The target was a DUF2288 domain-containing protein: MSSPQSPEEIKAKLNLETSRIHWHELQTYYARGQVVRVAPELDLLNVAAQLAADNKAQFEHWMSGGQVGEVAPDLARAWYDRNAELWAVVIAPWVLVQDRSGERLH

The starting antibody Fv, numbered sequentially along each chain, was: VH: QVQLVQSGAEVKKPGASVKVSCKASGYTFTSPYISWVRQAPGQGLEWMGWINLYSGETNYAQKLQGRVTMTTDTSTSTAYMELRSLRSDDTAVYYCARGRGFFPSLLGLWGRGTLVTVSS VL: DIQMTQSPSSVSASVGDRVTITCRASQGIYIFLAWYQQKPGKAPKLLIYAADALESGVPSRFSGSGSGTDFTLTISSLQPEDFATYYCQQRFDYPFTFGGGTKVEIK

Here is the predicted structure of the unmutated complex.
């Protein structure tokens, strides 16, 4: 039995597992309630590491600010229509997704 | 261990308001949404809206917009639903239900319901 | 609003029967469809989500299928505890509407 990993150790491991994926490939996971939206201003790997570390206080803060939460139906439809390319990280059973299109197009 | 405990039955007159509470015990931050669903006697289910327990963000069914207010007290993990300007067709059992994961629409855990009777 | 039409509105069946309930959406909803069971005086209970995924603790005699507009809930061999009303719910877009229900009762 290994010791619990720190958030920083978890984040380093997850950096190797982060992927770019198109929304059409995520839609089944979304329908199953497994997709979590992460705002573009947050560090996706840090959010994933804090989730894996069960950091309730940090998630409560992010949810209070609207920075982490559901993919609303209208956003999911917009992503479907353009088959959005998203960054994704898996913390089972969750798939955390982040839309980077706005930060690159300008 | 995880439960939604709702306030007791209410009898109201037309024109009044009702406020139903829903206390979430066994709370987890990965299920932040409480939805409200009502069921008139002998009828089907009607989605009313949801509230995020942390942000206070709400989404109301348009049919109820202007008459419903959902609020939260995060210190007690309690959601509230207030329905104003009551009519006889608001007589129903009002359920709170916890969204599964980050999905307010997937209702995996339900309270026992609160009967609200609106009669002259 | 997306309208959900369930049929039949009721079915009389015996223990051991195969029961099939259908749900039709007024527009395509992909697999954003859940099924609930409700017994008299009780809150609804989630059975199936994403059209075909069984909720934890739900017996394997329950199954769901479909995508787009046409969906089916099947009980392969009806048990005494399955006499209840069944509701579909679309989760594609607001408001998250329910079907009118299908009551499964003793023949």
């Amino acid at each position: 039995m290994s010791s619990p990993q720190s958030p920083e150790e978890i984040k380093a491991k997850l950096n190797l597992e982060t992927s770019r994926i198109h929304w059409h490939e995520l839609q089944t996971y979304y329908a199953r309630g497994q997709v979590v939206r992460v705002a573009p201003e947050l560090d996706l790997l840090n959010v994933a590491a804090q989730l894996a570390a069960d950091n309730k206080a940090q998630f409560e803060h992010w949810m209070s600010g609207g920075q982490v939460g559901e993919v609303a139906p209208d956003l999911a439809r917009a992503w479907y229509d353009r088959n959005a390319e998203l960054w994704a990280v898996v913390i089972a059973p969750w798939v955390l997704v982040q839309d980077r299109s706005g930060e690159r197009l300008h | 261990q995880v439960q939604l405990v709702q306030s007791g039955a209410e009898v109201k007159k037309p024109g009044a308001s009702v406020k139903v509470s829903c206390k979430a015990s066994g709370y987890t931050f990965t299920s932040p949404y409480i939805s409200w669903v009502r069921q008139a006697p002998g009828q089907g289910l009607e989605w009313m809206g949801w509230i995020n327990l942390y942000s206070g963000e709400t989404n109301y069914a348009q049919k109820l917009q202007g008459r419903v207010t959902m609020t939260t007290d995060t210190s007690t993990s309690t959601a509230y639903m207030e329905l104003r300007s009551l009519r006889s067709d608001d007589t129903a059992v009002y359920y709170c239900a916890r969204g599964r994961g980050f999905f307010p629409s997937l209702l995996g855990l339900w309270g026992r319901g609160t009967l609200v009777t609106v009669s002259s | 609003d997306i309208q959900m039409t369930q049929s039949p509105s009721s079915v009389s069946a015996s223990v051991g029967d195969r029961v099939t309930i259908t749900c039709r959406a007024s527009q395509g909803i992909y697999i954003f469809l859940a099924w609930y069971q409700q017994k008299p005086g009780k809150a609804p209970k989630l059975l199936i989500y994403a059209a075909d995924a069984l909720e934890s603790g739900v017996p394997s005699r329950f199954s769901g299928s479909g995508s787009g507009t046409d969906f089916t809930l099947t009980i392969s061999s009806l048990q005494p505890e399955d006499f209840a009303t069944y509701y579909c719910q679309q989760r594609f877009d607001y408001p998250f509407t329910f079907g009118g229900g299908t009551k499964v009762e003793i023949k």

All structures and effects here came from prediction rather than measurement, and real binding may differ.

With isoleucine in place of VH Leu106 and tryptophan in place of VL Tyr49, the binder was predicted to underperform the starting design. Tryptophan lay against target Arg32 as tyrosine had, and VH 106 stayed peripheral. Elsewhere, VH Tyr54 and VL Tyr94 lost their hydrogen bonds to target Glu60 and Glu70, respectively, which may explain the decline.

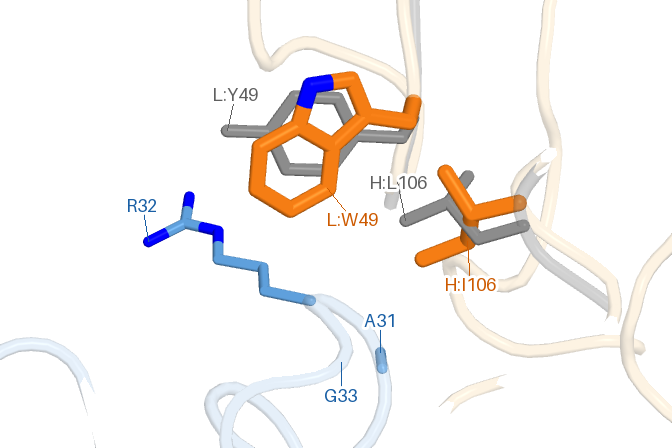
VL Tyr49Trp and VH Leu106Ile by target Ala31, Arg32 and Gly33, with old side chains gray, new ones orange and target residues blue. In every panel, a dashed line is a polar contact in that particular model; only those that persist from model to model count as bonds in the text.

The design with leucine in place of VH Phe103 and threonine in place of VL Tyr30 was modelled as a stronger binder, and both substitutions were kept. Leucine retained the CDR-H3 packing on target Tyr30 and Gly33 and added Ala31, while threonine gave up contact with target Gln27 and Thr28. New hydrogen bonds, from the VH Phe102 backbone to target Gly33 and the VL Phe92 backbone to target Arg77, suggested closer seating.

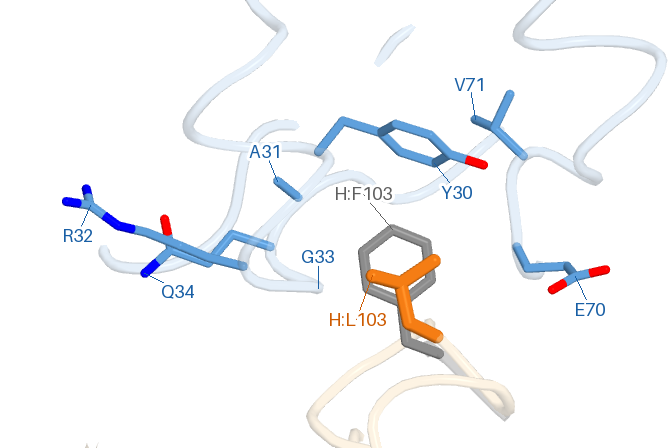
VH Phe103Leu near target Tyr30, Ala31 and Gly33.

Glycine in place of VH Tyr54, with serine in place of VL Asp93, sharply reduced predicted affinity against the best design so far. The CDR-H2 tyrosine had covered target Lys56, Glu60 and Met63, whereas glycine only grazed Ser64. Serine, being uncharged, could not maintain the salt bridge to target Arg77. Either loss could have mattered.

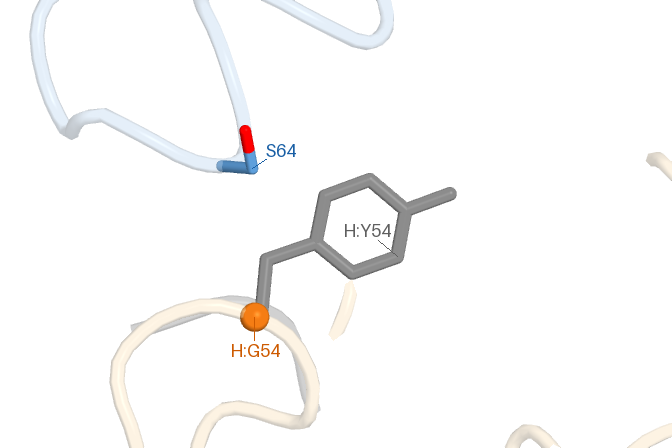
VH Tyr54Gly near target Ser64, with the old binder overlaid on the new pose.

For asparagine in place of VH Tyr54 and leucine in place of VH Arg100, computed binding went down steeply. Asparagine rested on target Ser64 instead of the helical patch the ring had covered, and CDR-H1 contacts rearranged. Arginine had only brushed target Arg32 and Gly33, and leucine made no lasting contact, so the missing ring seemed the likelier cause.

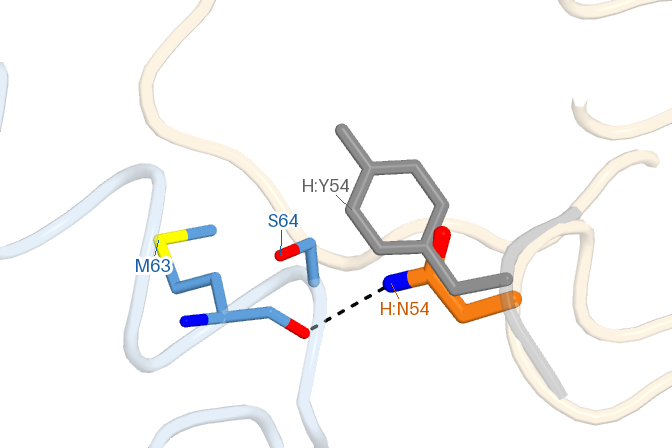
VH Tyr54Asn near target Met63 and Ser64, with the old binder overlaid on the new pose.

With arginine in place of VH Tyr33 and alanine in place of VH Gly101, the binder was expected to trail the best design so far. Arginine formed a salt bridge with target Glu70, where tyrosine had packed and hydrogen-bonded to the backbone. Alanine lost glycine's faint contact with target Gly33 and Trp94. The pose shifted, and VH Phe29 left target Leu51, Lys56 and Phe59, a cost the charge pair apparently did not repay.

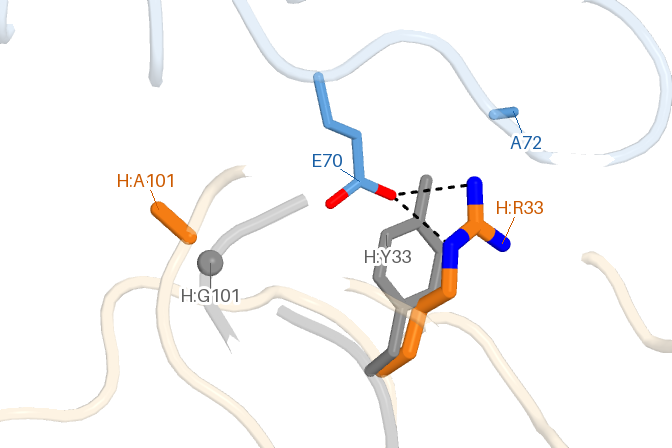
VH Tyr33Arg and Gly101Ala near target Glu70 and Ala72, with the old binder overlaid on the new pose.

The design carrying arginine in place of VH Tyr54 and leucine in place of VL Ala50 looked far weaker in the model. It removed the ring from target Lys56, Glu60 and Met63 and added bulk beside target Ala31. No reliable pose emerged, so contacts could not explain the result.

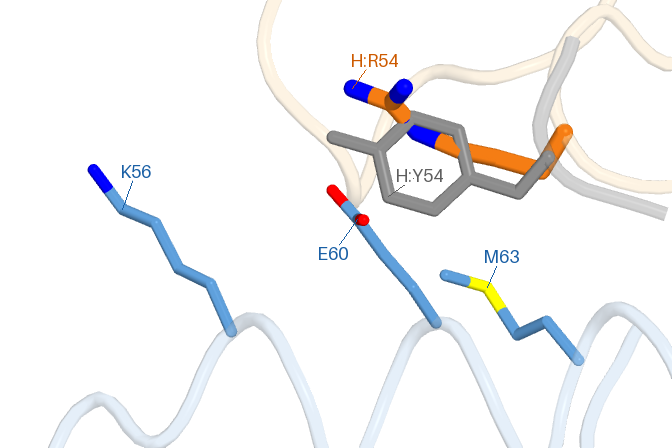
VH Tyr54Arg with target Lys56, Glu60 and Met63.

Tyrosine in place of VH Phe102, with arginine in place of VL Phe32, was predicted to cut affinity severely. Tyrosine preserved the backbone bond to target Gly33 and the packing on Val36, Gly69 and Trp94. Arginine, however, largely lost the CDR-L1 ring's contact with target Tyr30 and Ala31, suggesting that this nonpolar patch suited a charged side chain poorly.

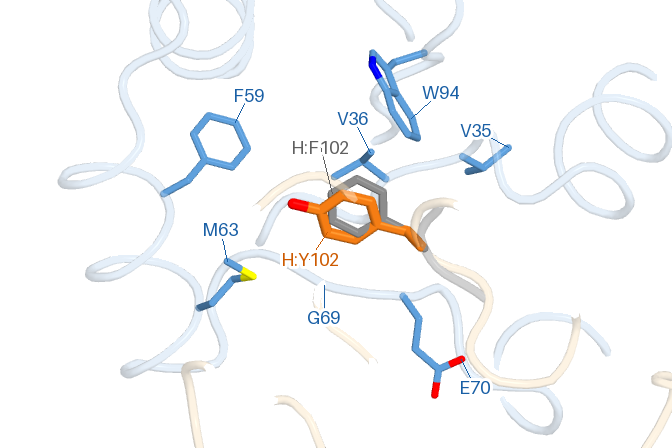
VH Phe102Tyr among target Val36, Gly69, Glu70 and Trp94.

For serine in place of VH Phe102 and methionine in place of VH Leu103, modelled binding fell. Serine added hydrogen bonds to the target backbone at Gly33 and Val35 but vacated Val36, Gly69 and Trp94. Methionine lost target Ala31, and VL Phe92 left target Arg77. The polar gains apparently did not offset the lost packing.

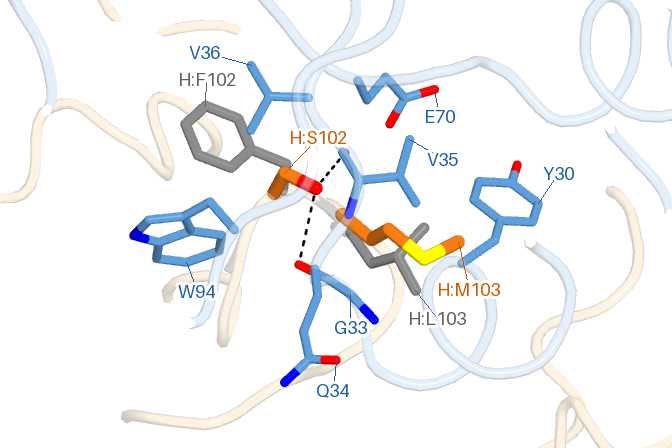
VH Phe102Ser and Leu103Met near target Tyr30, Gly33, Val35 and Trp94.

With arginine in place of VH Tyr33 and alanine in place of VH Tyr54, the binder fell short of the best design so far in the prediction. Arginine again paired with target Glu70, but alanine reached only Ser64. As with glycine and asparagine at VH 54, VH Thr30 came off target Trp94, hinting that the ring helped position CDR-H1.

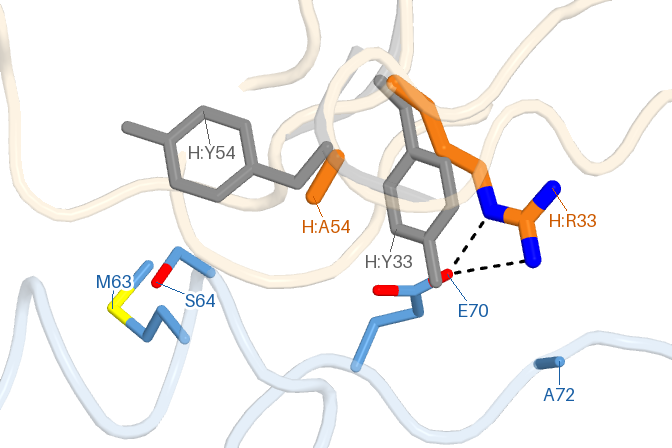
VH Tyr54Ala and Tyr33Arg near target Met63, Ser64 and Glu70, with the old binder overlaid on the new pose.

The design with alanine in place of VH Pro104 and glutamate in place of VL Tyr94 was computed to bind more strongly, and both substitutions were carried forward. Proline, which lacks a backbone NH, had only packed on target Glu70, whereas alanine's backbone hydrogen-bonded to it. VH Arg100 also gained a bond to the backbone of target Arg32. These gains plausibly outweighed VL 94 losing contact with target Pro73.

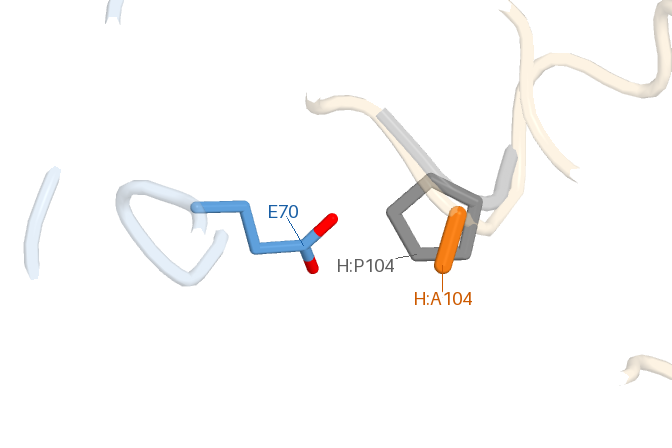
VH Pro104Ala beside target Glu70.

Threonine in place of VH Ala104, with tryptophan in place of VL Tyr49, greatly lowered expected affinity relative to that design. Both enlarged residues at the interface, beside target Glu70 and Arg32, respectively. Crowding was possible, but the pose was too uncertain to tell.

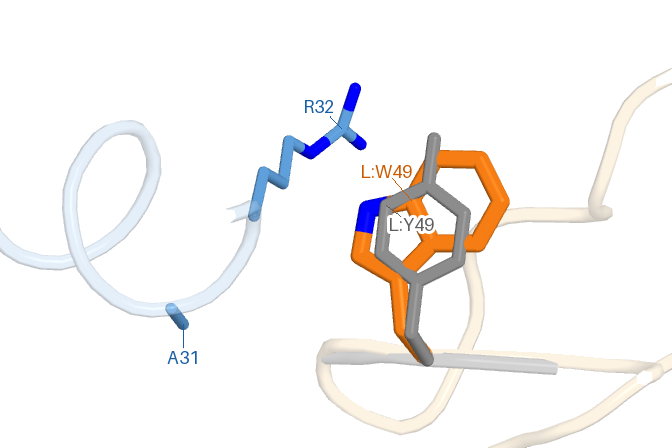
VL Tyr49Trp near target Ala31 and Arg32, with the variant overlaid on the earlier design's pose.

For leucine in place of both VH Phe29 and VL Phe96, predicted binding dropped heavily. The VH ring had spanned target Val36, Leu51, Phe59, Met63 and Trp94, of which leucine reached only Phe59. VL 96 lost target Pro73. Hydrophobicity alone seemed insufficient without the rings' breadth.

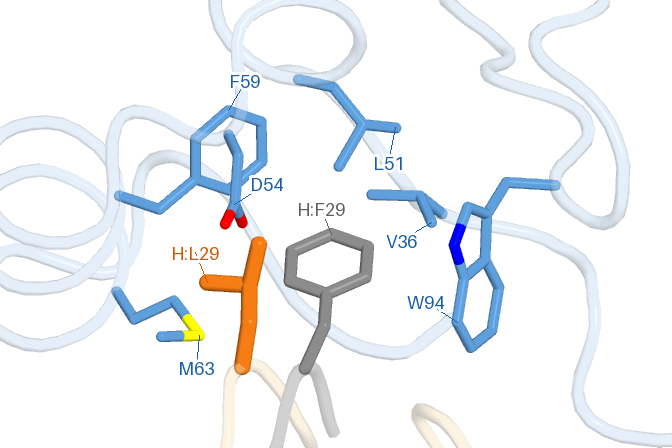
VH Phe29Leu amid target Val36, Leu51, Phe59, Met63 and Trp94.

With leucine in place of VH Tyr27 and phenylalanine in place of VH Leu103, the modelled binder did far worse than the best design so far. Tyrosine had rested on target Lys56, and leucine on target Tyr30, Ala31 and Gly33. The new pose was unreliable and offered no explanation. Phenylalanine had fitted in the starting design, so the reversion could not simply be blamed.

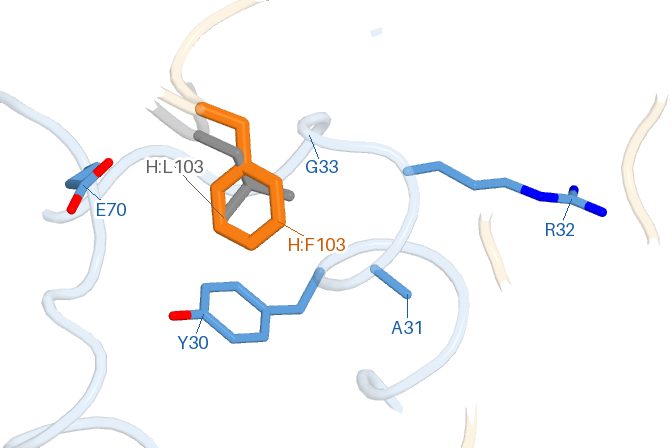
VH Leu103Phe near target Tyr30, Ala31 and Gly33.

The design with glutamate in place of VH Gly108 and leucine in place of VL Arg91 was predicted to be a stronger binder, and both substitutions were retained. Neither new residue held a target contact, and the arginine had only skimmed target Pro73. VL Thr30 now met target Tyr80 and VL Phe32 met target Gln27, while VH Leu103 left target Gly33. Any benefit was probably indirect.

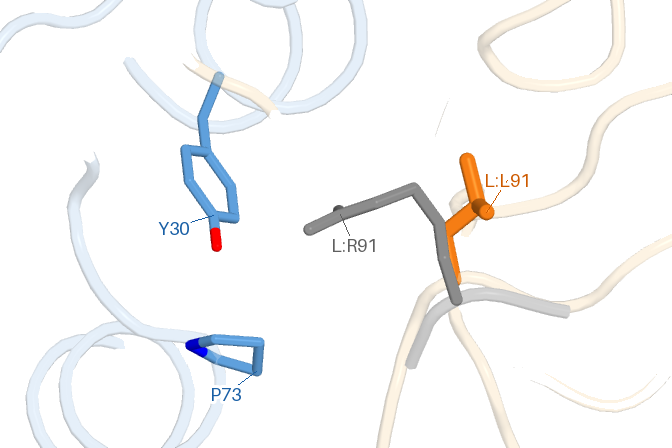
VL Arg91Leu near target Tyr30 and Pro73.

Glutamate in place of VH Arg100, with serine in place of VL Ile31, reduced computed affinity against that design. Although opposite in charge to target Arg32, glutamate formed no salt bridge and lost arginine's bond to its backbone. Serine gave up packing on target Thr28 and Ala31. VL Glu94 also came close to target Glu70, a potentially repulsive pairing.

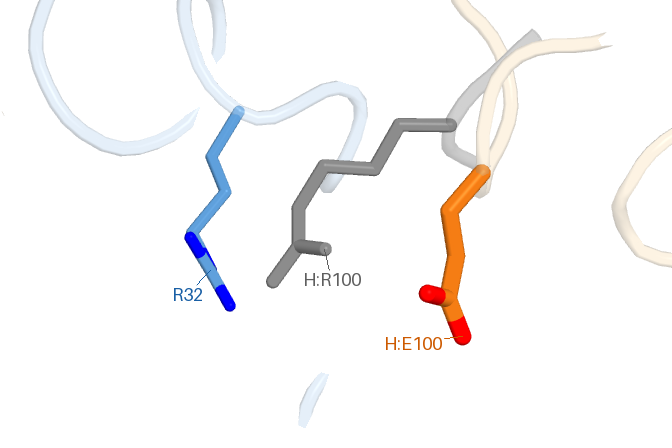
VH Arg100Glu beside target Arg32.

For asparagine in place of VH Thr30 and isoleucine in place of VH Ala104, expected binding went down sharply. Asparagine lost target Trp94, and isoleucine packed on target Glu70 without alanine's backbone hydrogen bond. The bonds from VH Arg100 to target Arg32 and VL Phe92 to target Arg77 also disappeared, consistent with a branched side chain unsettling CDR-H3.

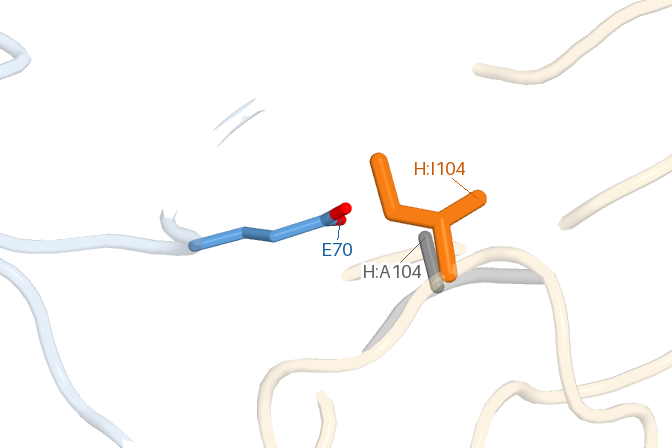
VH Ala104Ile beside target Glu70.

The best design overall combined VH Leu103, Ala104 and Glu108 with VL Thr30, Leu91 and Glu94. It was predicted to bind far better than the start, with a confidently modelled interface.

Its sequence was: VH: QVQLVQSGAEVKKPGASVKVSCKASGYTFTSPYISWVRQAPGQGLEWMGWINLYSGETNYAQKLQGRVTMTTDTSTSTAYMELRSLRSDDTAVYYCARGRGFLASLLELWGRGTLVTVSS VL: DIQMTQSPSSVSASVGDRVTITCRASQGITIFLAWYQQKPGKAPKLLIYAADALESGVPSRFSGSGSGTDFTLTISSLQPEDFATYYCQQLFDEPFTFGGGTKVEIK

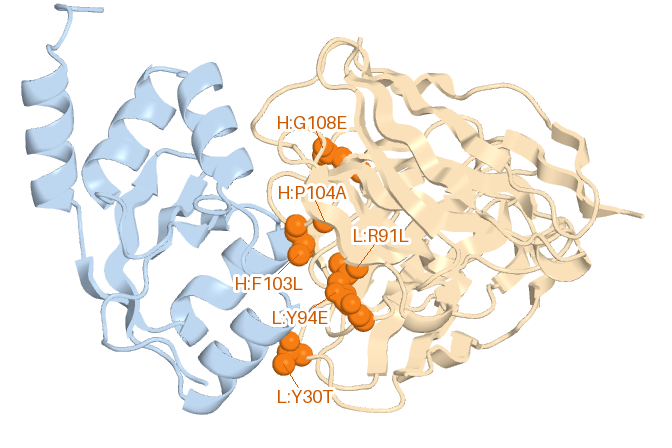
The final complex, with the target pale blue, the binder pale orange and side chains differing from the start as orange spheres.

Because substitutions came in pairs, preferences at single positions remained inferences. The predictions favored aromatic rings on the target's nonpolar surfaces: VH Phe29 on Leu51 and Phe59, VH Tyr54 on Glu60 and Met63, VH Phe102 on Val36 and Trp94, VL Phe32 on Tyr30 and Ala31, and VL Phe96 on Pro73. Aliphatic VH Leu103 and VL Ile31 suited the area around target Ala31.

They also favored hydrogen bonds involving backbone atoms: VH Tyr33 and a small, non-proline VH 104 to target Glu70, VH Arg100 to target Arg32, VH Phe102 to target Gly33, and VL Phe92 to target Arg77, which also paired with acidic VL Asp93. They argued against replacing VH Tyr54, shrinking the other central rings, placing branched residues at VH 104 or tryptophan at VL 49, and trading established packing for an apparent charge match.